Researcher: The target is a polyketide cyclase from Actinomycetes: MTATRTMQADADIVFNTASDDTRALAWLPPSLRTCEIVVNTDERTLEWRRNDEQCAYLRVEQGGAGTSEVELRLPDDTGGDDALRALEAEVAENFTAG

The starting binder is a nanobody, numbered sequentially along its chain: EVQVVESGGGLVQPGGSLRLSCAASGFPSSSSIDKMGWYRQAPGNQHERVAIIRSDGSTEYPDSVKGRFTISRDNAKNTGYLQMNSLKSEDTAVYYCATLIRYSENIYTQYWGQGTQVTVSS

A model of the two together, with the target as the first chain:
Amino acid sequence: MTATRTMQADADIVFNTASDDTRALAWLPPSLRTCEIVVNTDERTLEWRRNDEQCAYLRVEQGGAGTSEVELRLPDDTGGDDALRALEAEVAENFTAG
Amino acid sequence: EVQVVESGGGLVQPGGSLRLSCAASGFPSSSSIDKMGWYRQAPGNQHERVAIIRSDGSTEYPDSVKGRFTISRDNAKNTGYLQMNSLKSEDTAVYYCATLIRYSENIYTQYWGQGTQVTVSS
Repeated sequence: MTATRTMQADADIVFNTASDDTRALAWLPPSLRTCEIVVNTDERTLEWRRNDEQCAYLRVEQGGAGTSEVELRLPDDTGGDDALRALEAEVAENFTAG
Repeated sequence: EVQVVESGGGLVQPGGSLRLSCAASGFPSSSSIDKMGWYRQAPGNQHERVAIIRSDGSTEYPDSVKGRFTISRDNAKNTGYLQMNSLKSEDTAVYYCATLIRYSENIYTQYWGQGTQVTVSS
């Protein structure tokens, strides 16, 4: 199950927000909160794993000036759009709260 | 397989103290513990980071616990500790240990413990 969203922020800002463990509960579905989180800073990817199995995957790609394309793959059919909307709210708060 | 296990939670009166432990195991000797942290969550609240200790020994605390909580680590045992003093009812929460293991310059993995309950009440 894949959700995508264009966010009005540079990829590094979005990725730093998504990988910030202090913000994870604001946007991550509850089922992922106990997963291992593999962070790859070169690829701007997050991988949630349980027992050597990928549960979820997020990638942030730089878009046009000041924008990013965010892809989130979840194990369930629903919740991906809500999670990305919540992440976007955290991105906006991180950018302005400084 | 990597395991992160908390212990030391319990019931304590206001003004009391508790010491939490976090033991990490099952990772290759070629990897390292980059960071250990303690987080807490009370019912209906977001996770709050309450202490971080890095491999160089540097620490961070939010104002809510600064001066009362002390994080430390024993690298030989791959174990971190959270000393909690002058406990208040507001400190009641489930406390989670998070351990960041670095496998390479660009690849690291955060592992979570199961949580241990701390209750500050009369």

Modeller: Every structure and effect on binding here is computed, not measured.

Researcher: The first candidate changes the binder's Q to L at position 110, in the CDR3 loop. Q110 makes a backbone hydrogen bond with target I37. What happens?

Modeller: The replacement is predicted to be tolerated, with no gain, so Q stays. L110 only grazes target A24, R33, T34 and C35, and the bond to I37 disappears. Other contacts shift: binder R49 gains a hydrogen bond to target T22, while binder Y39 loses one to target D21. Gains and losses may roughly cancel.

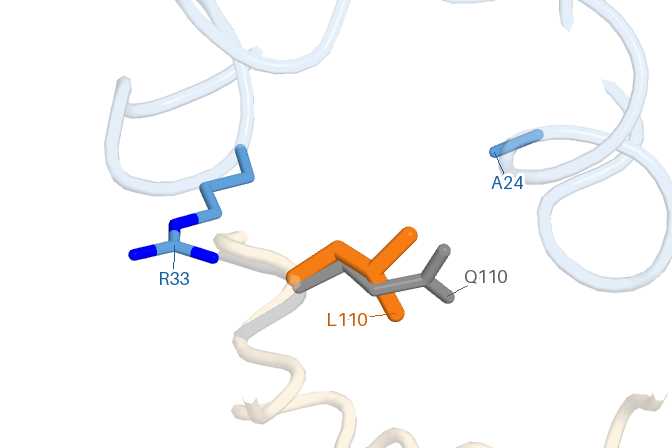
Q to L at position 110, with the old binder overlaid on the new pose: old side chain gray, new one orange, target A24 and R33 blue. Throughout, dashed lines are the polar contacts of just the one model drawn; the text goes by what most predictions agree on, which may be fewer bonds.

Researcher: What about N to L at position 106? This CDR3 asparagine pairs backbones with target T41, hydrogen bonds to T41 and D42, and rests against D42.

Modeller: Predicted binding is weaker, and the binder has no reliable placement. Leucine's side chain cannot hydrogen bond, so it probably suits this polar target loop poorly.

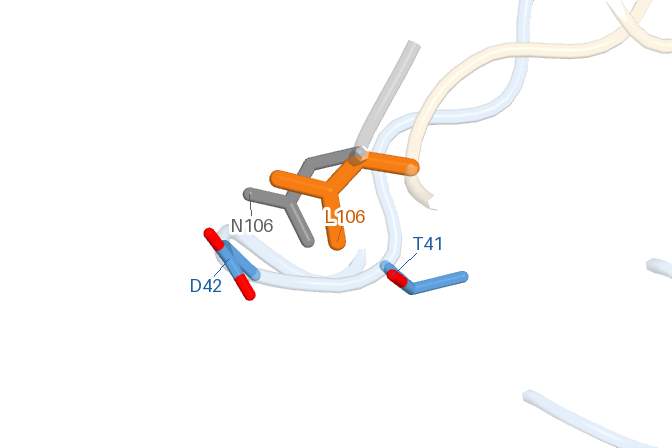
N to L at position 106, beside target T41 and D42.

Researcher: Next come I to Q at position 107 and T to L at position 109, both in CDR3. I107 lies against target N40, and T109 against target E36 and V38.

Modeller: Together they are predicted to be damaging, and the new contacts are uncertain. Both remove side chains branched near the backbone, which may support an extended shape alongside the target's strand. Neither can be blamed individually.

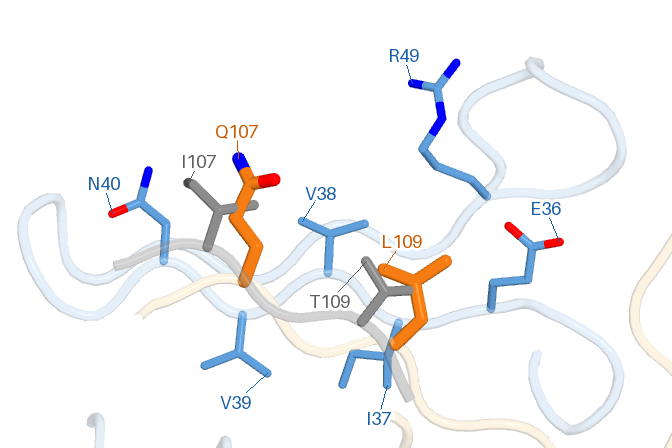
I to Q at position 107 and T to L at position 109, with target E36 through N40 and target R49.

Researcher: Suppose only the isoleucine touching target N40 changes, with I to V at position 107?

Modeller: The predicted effect is negative, with no dependable bound arrangement. Valine keeps the branching but is a carbon shorter, so branching alone seems insufficient. Isoleucine's extra reach may matter for packing.

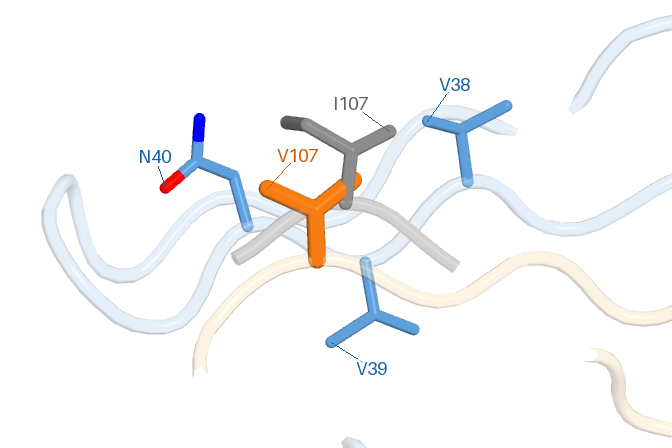
I to V at position 107, near target V38, V39 and N40.

Researcher: And I to Y at position 107, at that same contact with target N40?

Modeller: That is predicted to destabilize the complex, so I107 stays. The tyrosine cannot be placed with confidence. Since smaller and larger side chains both lose ground, the position may require something close to isoleucine's shape.

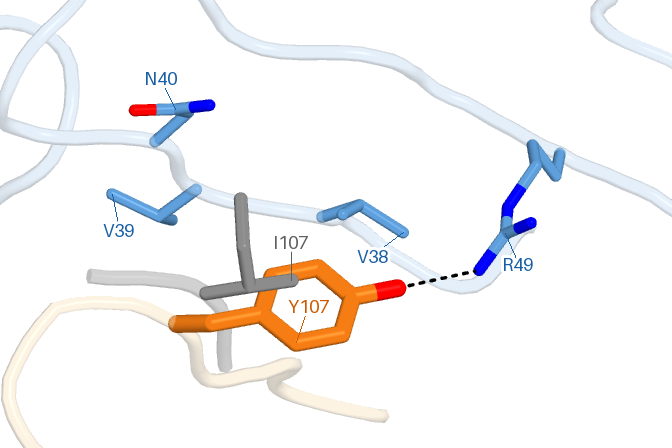
I to Y at position 107, with target V38, V39, N40 and R49.

Researcher: Back at the glutamine whose backbone bonds to target I37, how does Q to F at position 110 fare?

Modeller: Predicted binding is about the same, and the starting sequence remains the best design so far. The ring lies against target D21, A24 and I37, and binder W112 now meets target R33. However, the backbone bond to I37 goes, as does binder Y39's hydrogen bond to target D21. Added packing may merely offset those losses.

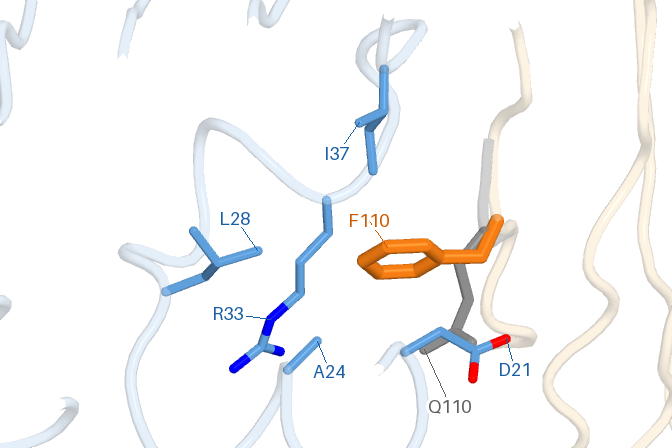
Q to F at position 110, with the old binder overlaid on the new pose, among target D21, A24, L28, R33 and I37.

Researcher: What does N to R at position 106 do, where asparagine hydrogen bonds to target T41 and D42?

Modeller: It is predicted to be damaging, and no convincing complex emerges. Arginine could in principle pair with the acidic D42, but it may be too long for a site that asparagine engages at close range.

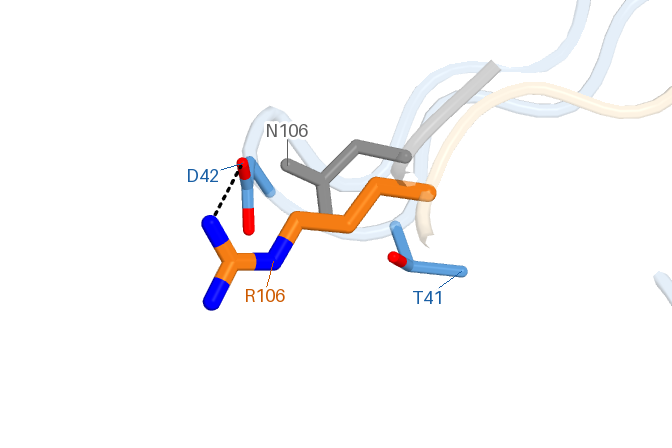
N to R at position 106, next to target T41 and D42.

Researcher: The next candidate has T to N at position 109, changing the residue that touches target E36 and V38.

Modeller: Predicted binding weakens, leaving the contacts unresolved. Asparagine is still polar, but its amide is larger than a hydroxyl and it favors strands less than threonine does. Either difference could matter.

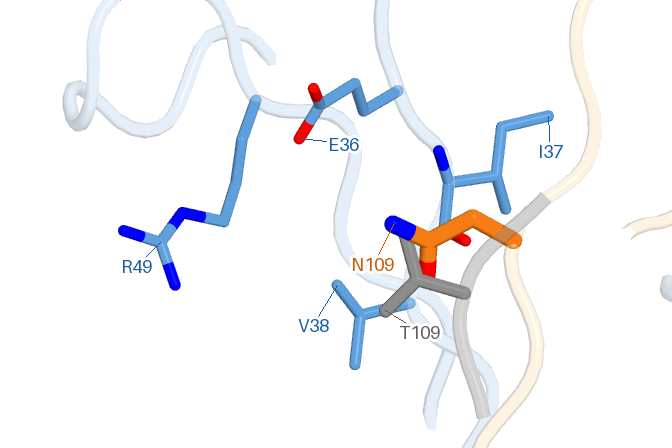
T to N at position 109, with target E36, I37, V38 and R49.

Researcher: How about T to P at position 109, again at the contact with target E36 and V38?

Modeller: The predicted effect is negative, so the starting design stands. There is no trustworthy structure to inspect. In the starting design, though, binder Y108 and Q110 pair backbones with target V39 and I37, and a rigid proline between them plausibly distorts that pairing.

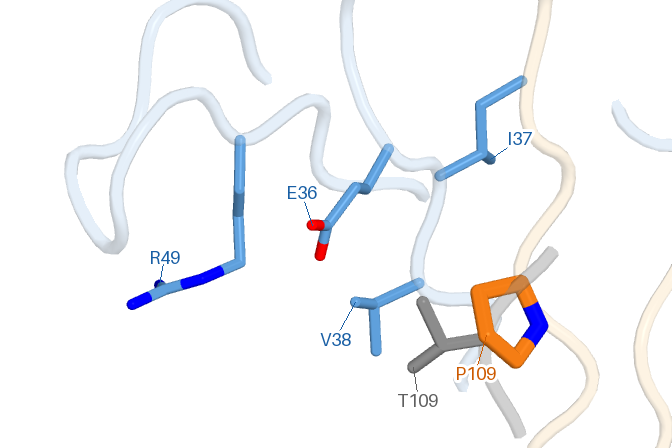
T to P at position 109, near target E36, I37, V38 and R49.

Researcher: Now take N to T at position 106 with T to S at position 109. The old residues contact target T41 and D42, and target E36 and V38, respectively.

Modeller: The pair is predicted to be advantageous, giving a new best design so far. T106 keeps the backbone pairing with T41 and still touches D42, though without hydrogen bonding to it. S109 gives up V38 but forms a hydrogen bond to E36, as does binder Y111. Better engagement of that glutamate may explain the gain, but neither replacement can take the credit alone.

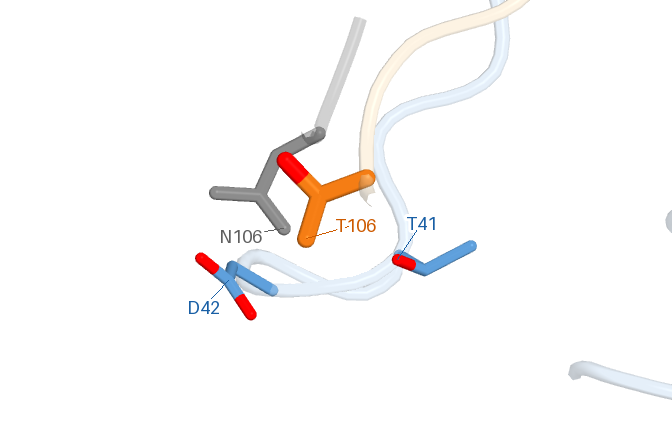
N to T at position 106, beside target T41 and D42.

Researcher: With both carried forward, what follows from I to L at position 33? This CDR1 residue has no consistent contact with the target.

Modeller: Predicted binding is stronger, and L33 joins the best design so far. It makes no lasting target contact either, although binder Y39 gains packing against target D21. The effect may be indirect, and the contacts do not fully explain it.

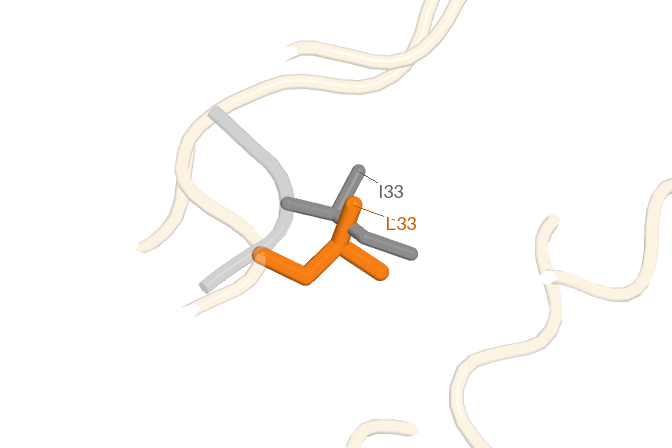
I to L at position 33, with no target residue close enough to draw.

Researcher: On that design, consider S to D at position 109. The serine touches and hydrogen bonds to target E36.

Modeller: This is predicted to be severely damaging, with no reliable bound position. Aspartate would replace a hydrogen bond donor with a larger, negative group beside a glutamate, so repulsion and crowding are both plausible.

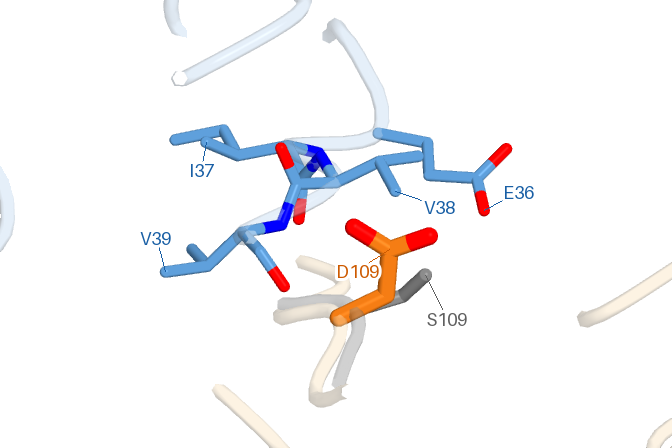
S to D at position 109, overlaid on the earlier design's pose, with target E36 through V39.

Researcher: Another candidate combines K to H at position 35, in CDR1, with Y to W at position 108, in CDR3. Binder K35 has no persistent target contact, while Y108 lies against target V39 and pairs with its backbone.

Modeller: Predicted binding is much weaker, and the new contacts cannot be assigned. The bulkier tryptophan might disturb the strand pairing, or losing the lysine's charge might matter near this acidic surface. The candidate does not separate the two.

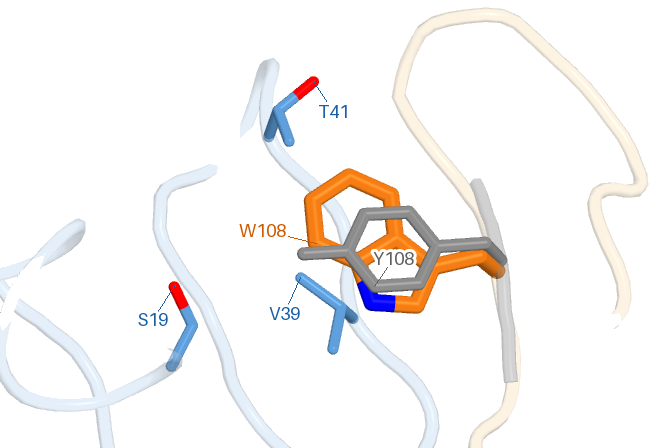
Y to W at position 108, overlaid on the earlier design's pose, with target S19, V39 and T41.

Researcher: What about Y to A at position 108 by itself, at that contact with target V39?

Modeller: It is predicted to destabilize the complex greatly, so Y108 stays. No clear binding mode emerges. Alanine can still make backbone hydrogen bonds, which suggests that the tyrosine side chain matters, perhaps by covering V39 or supporting the loop.

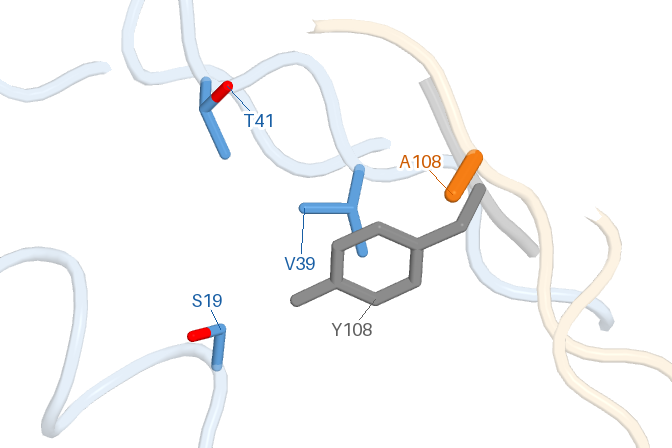
Y to A at position 108, near target S19, V39 and T41.

Researcher: Next are K to R at position 35 and S to E at position 109. The lysine lacks a regular target partner, and the serine hydrogen bonds to target E36.

Modeller: The predicted effect is strongly negative, and the binder's placement is uncertain. Glutamate beside E36 could cause the same trouble as aspartate, although a contribution from the arginine cannot be excluded.

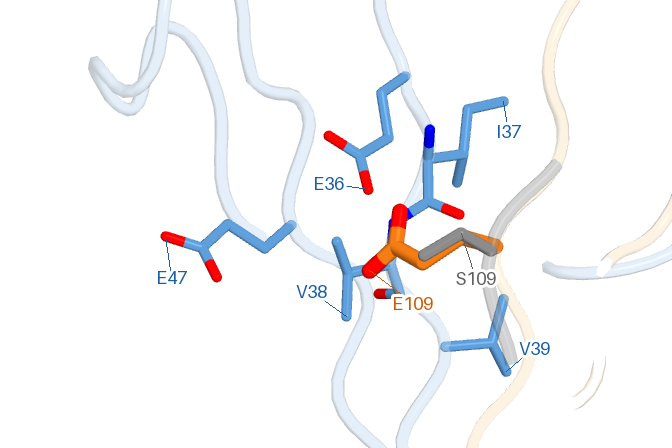
S to E at position 109, overlaid on the earlier design's pose, with target E36 through V39 and E47.

Researcher: And S to R at position 109, changing only that serine bonded to target E36?

Modeller: Predicted binding is far weaker, so S109 is retained. No credible arrangement shows where the arginine goes. With both charges disfavored, along with neutral asparagine, the likely requirement is a small side chain bearing a hydroxyl.

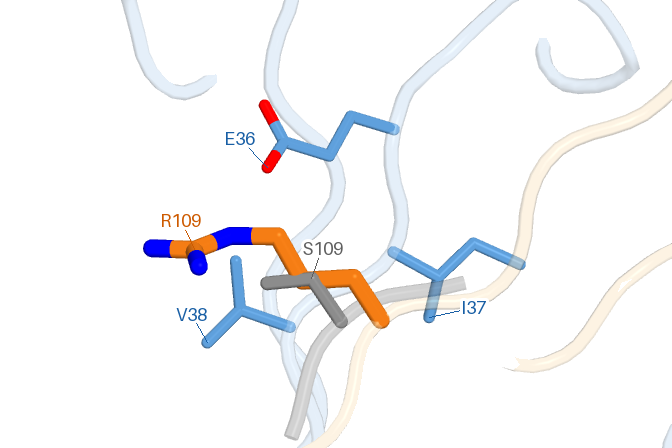
S to R at position 109, beside target E36, I37 and V38.

Researcher: How does T to S at position 106 compare? The threonine pairs backbones with target T41 and rests against target D42.

Modeller: It is predicted to be tolerated without improvement, so T106 remains. Serine keeps those contacts and adds a hydrogen bond to D42, while binder R49 loses a salt bridge to target D21. These may balance, and either compact polar residue appears to fit.

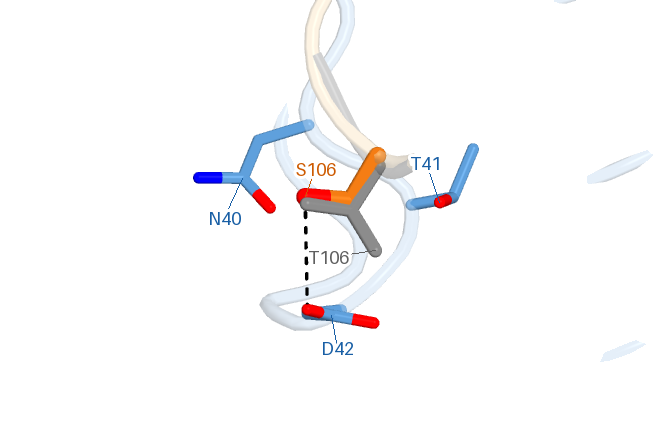
T to S at position 106, with target N40, T41 and D42.

Researcher: What comes of Q to K at position 110, where glutamine makes the backbone bond with target I37?

Modeller: It is predicted to stabilize the complex greatly and is carried forward. K110 keeps that bond, lies against I37, hydrogen bonds to the backbone of target S19 and forms a salt bridge with target D21. Lysine probably helps by reaching these polar partners while preserving the strand pairing, which leucine and phenylalanine lose.

The framework contacts shift too. Binder Q46 gains contact with target L25, and binder W112 with target R33. Binder Y39 and R49 lose their polar bonds to target D21, and R49 no longer rests on target T22.

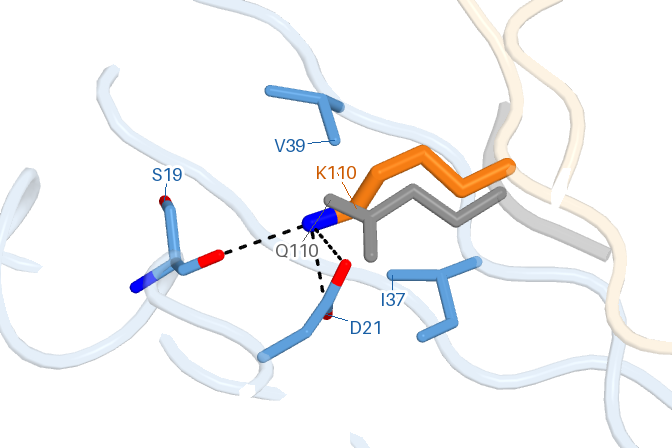
Q to K at position 110, among target S19, D21, I37 and V39.

Researcher: Which design is best overall?

Modeller: The one combining I to L at position 33, N to T at position 106, T to S at position 109 and Q to K at position 110. Its predicted binding is far stronger than the starting design's, and its interface is modelled with confidence: EVQVVESGGGLVQPGGSLRLSCAASGFPSSSSLDKMGWYRQAPGNQHERVAIIRSDGSTEYPDSVKGRFTISRDNAKNTGYLQMNSLKSEDTAVYYCATLIRYSETIYSKYWGQGTQVTVSS

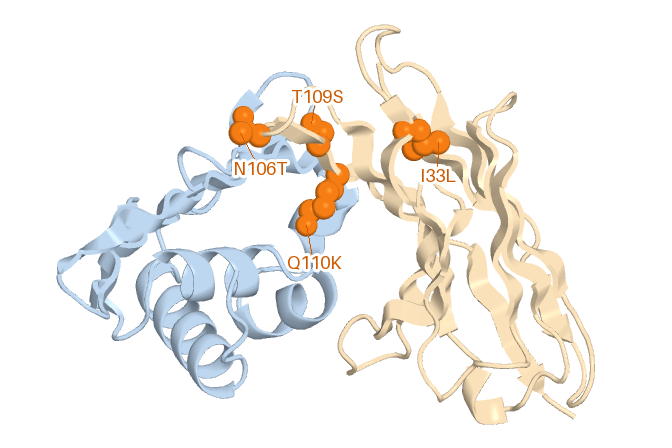
The whole final complex, with the target pale blue, the binder pale orange and the side chains that differ from the start as orange spheres.

Researcher: So what does this target want from a binder?

Modeller: The predictions favor a CDR3 running alongside the target's strand, with binder positions 106, 108 and 110 pairing backbones with target T41, V39 and I37. Along that stretch they favor a compact polar residue such as threonine or serine at 106, isoleucine at 107 and tyrosine at 108. A small hydroxyl side chain at 109 joins binder Y111 in engaging target E36. Lysine at 110, reaching target D21 and S19, gives the largest predicted gain.

The framework completes the modelled interface. Binder Y39 covers target D21 and T22, binder Q46 bonds to the backbone of target L25 and A26, and binder Q41, H47, Y96 and W112 gather around target R33, though no candidate varies these positions. Leucine is favored at binder position 33 despite lacking a steady contact.

The predictions argue against leucine or arginine at 106, valine or tyrosine at 107, removing the ring at 108, and proline, larger or charged residues at 109. A complementary charge appears useful only where the side chain fits and the backbone pairing survives.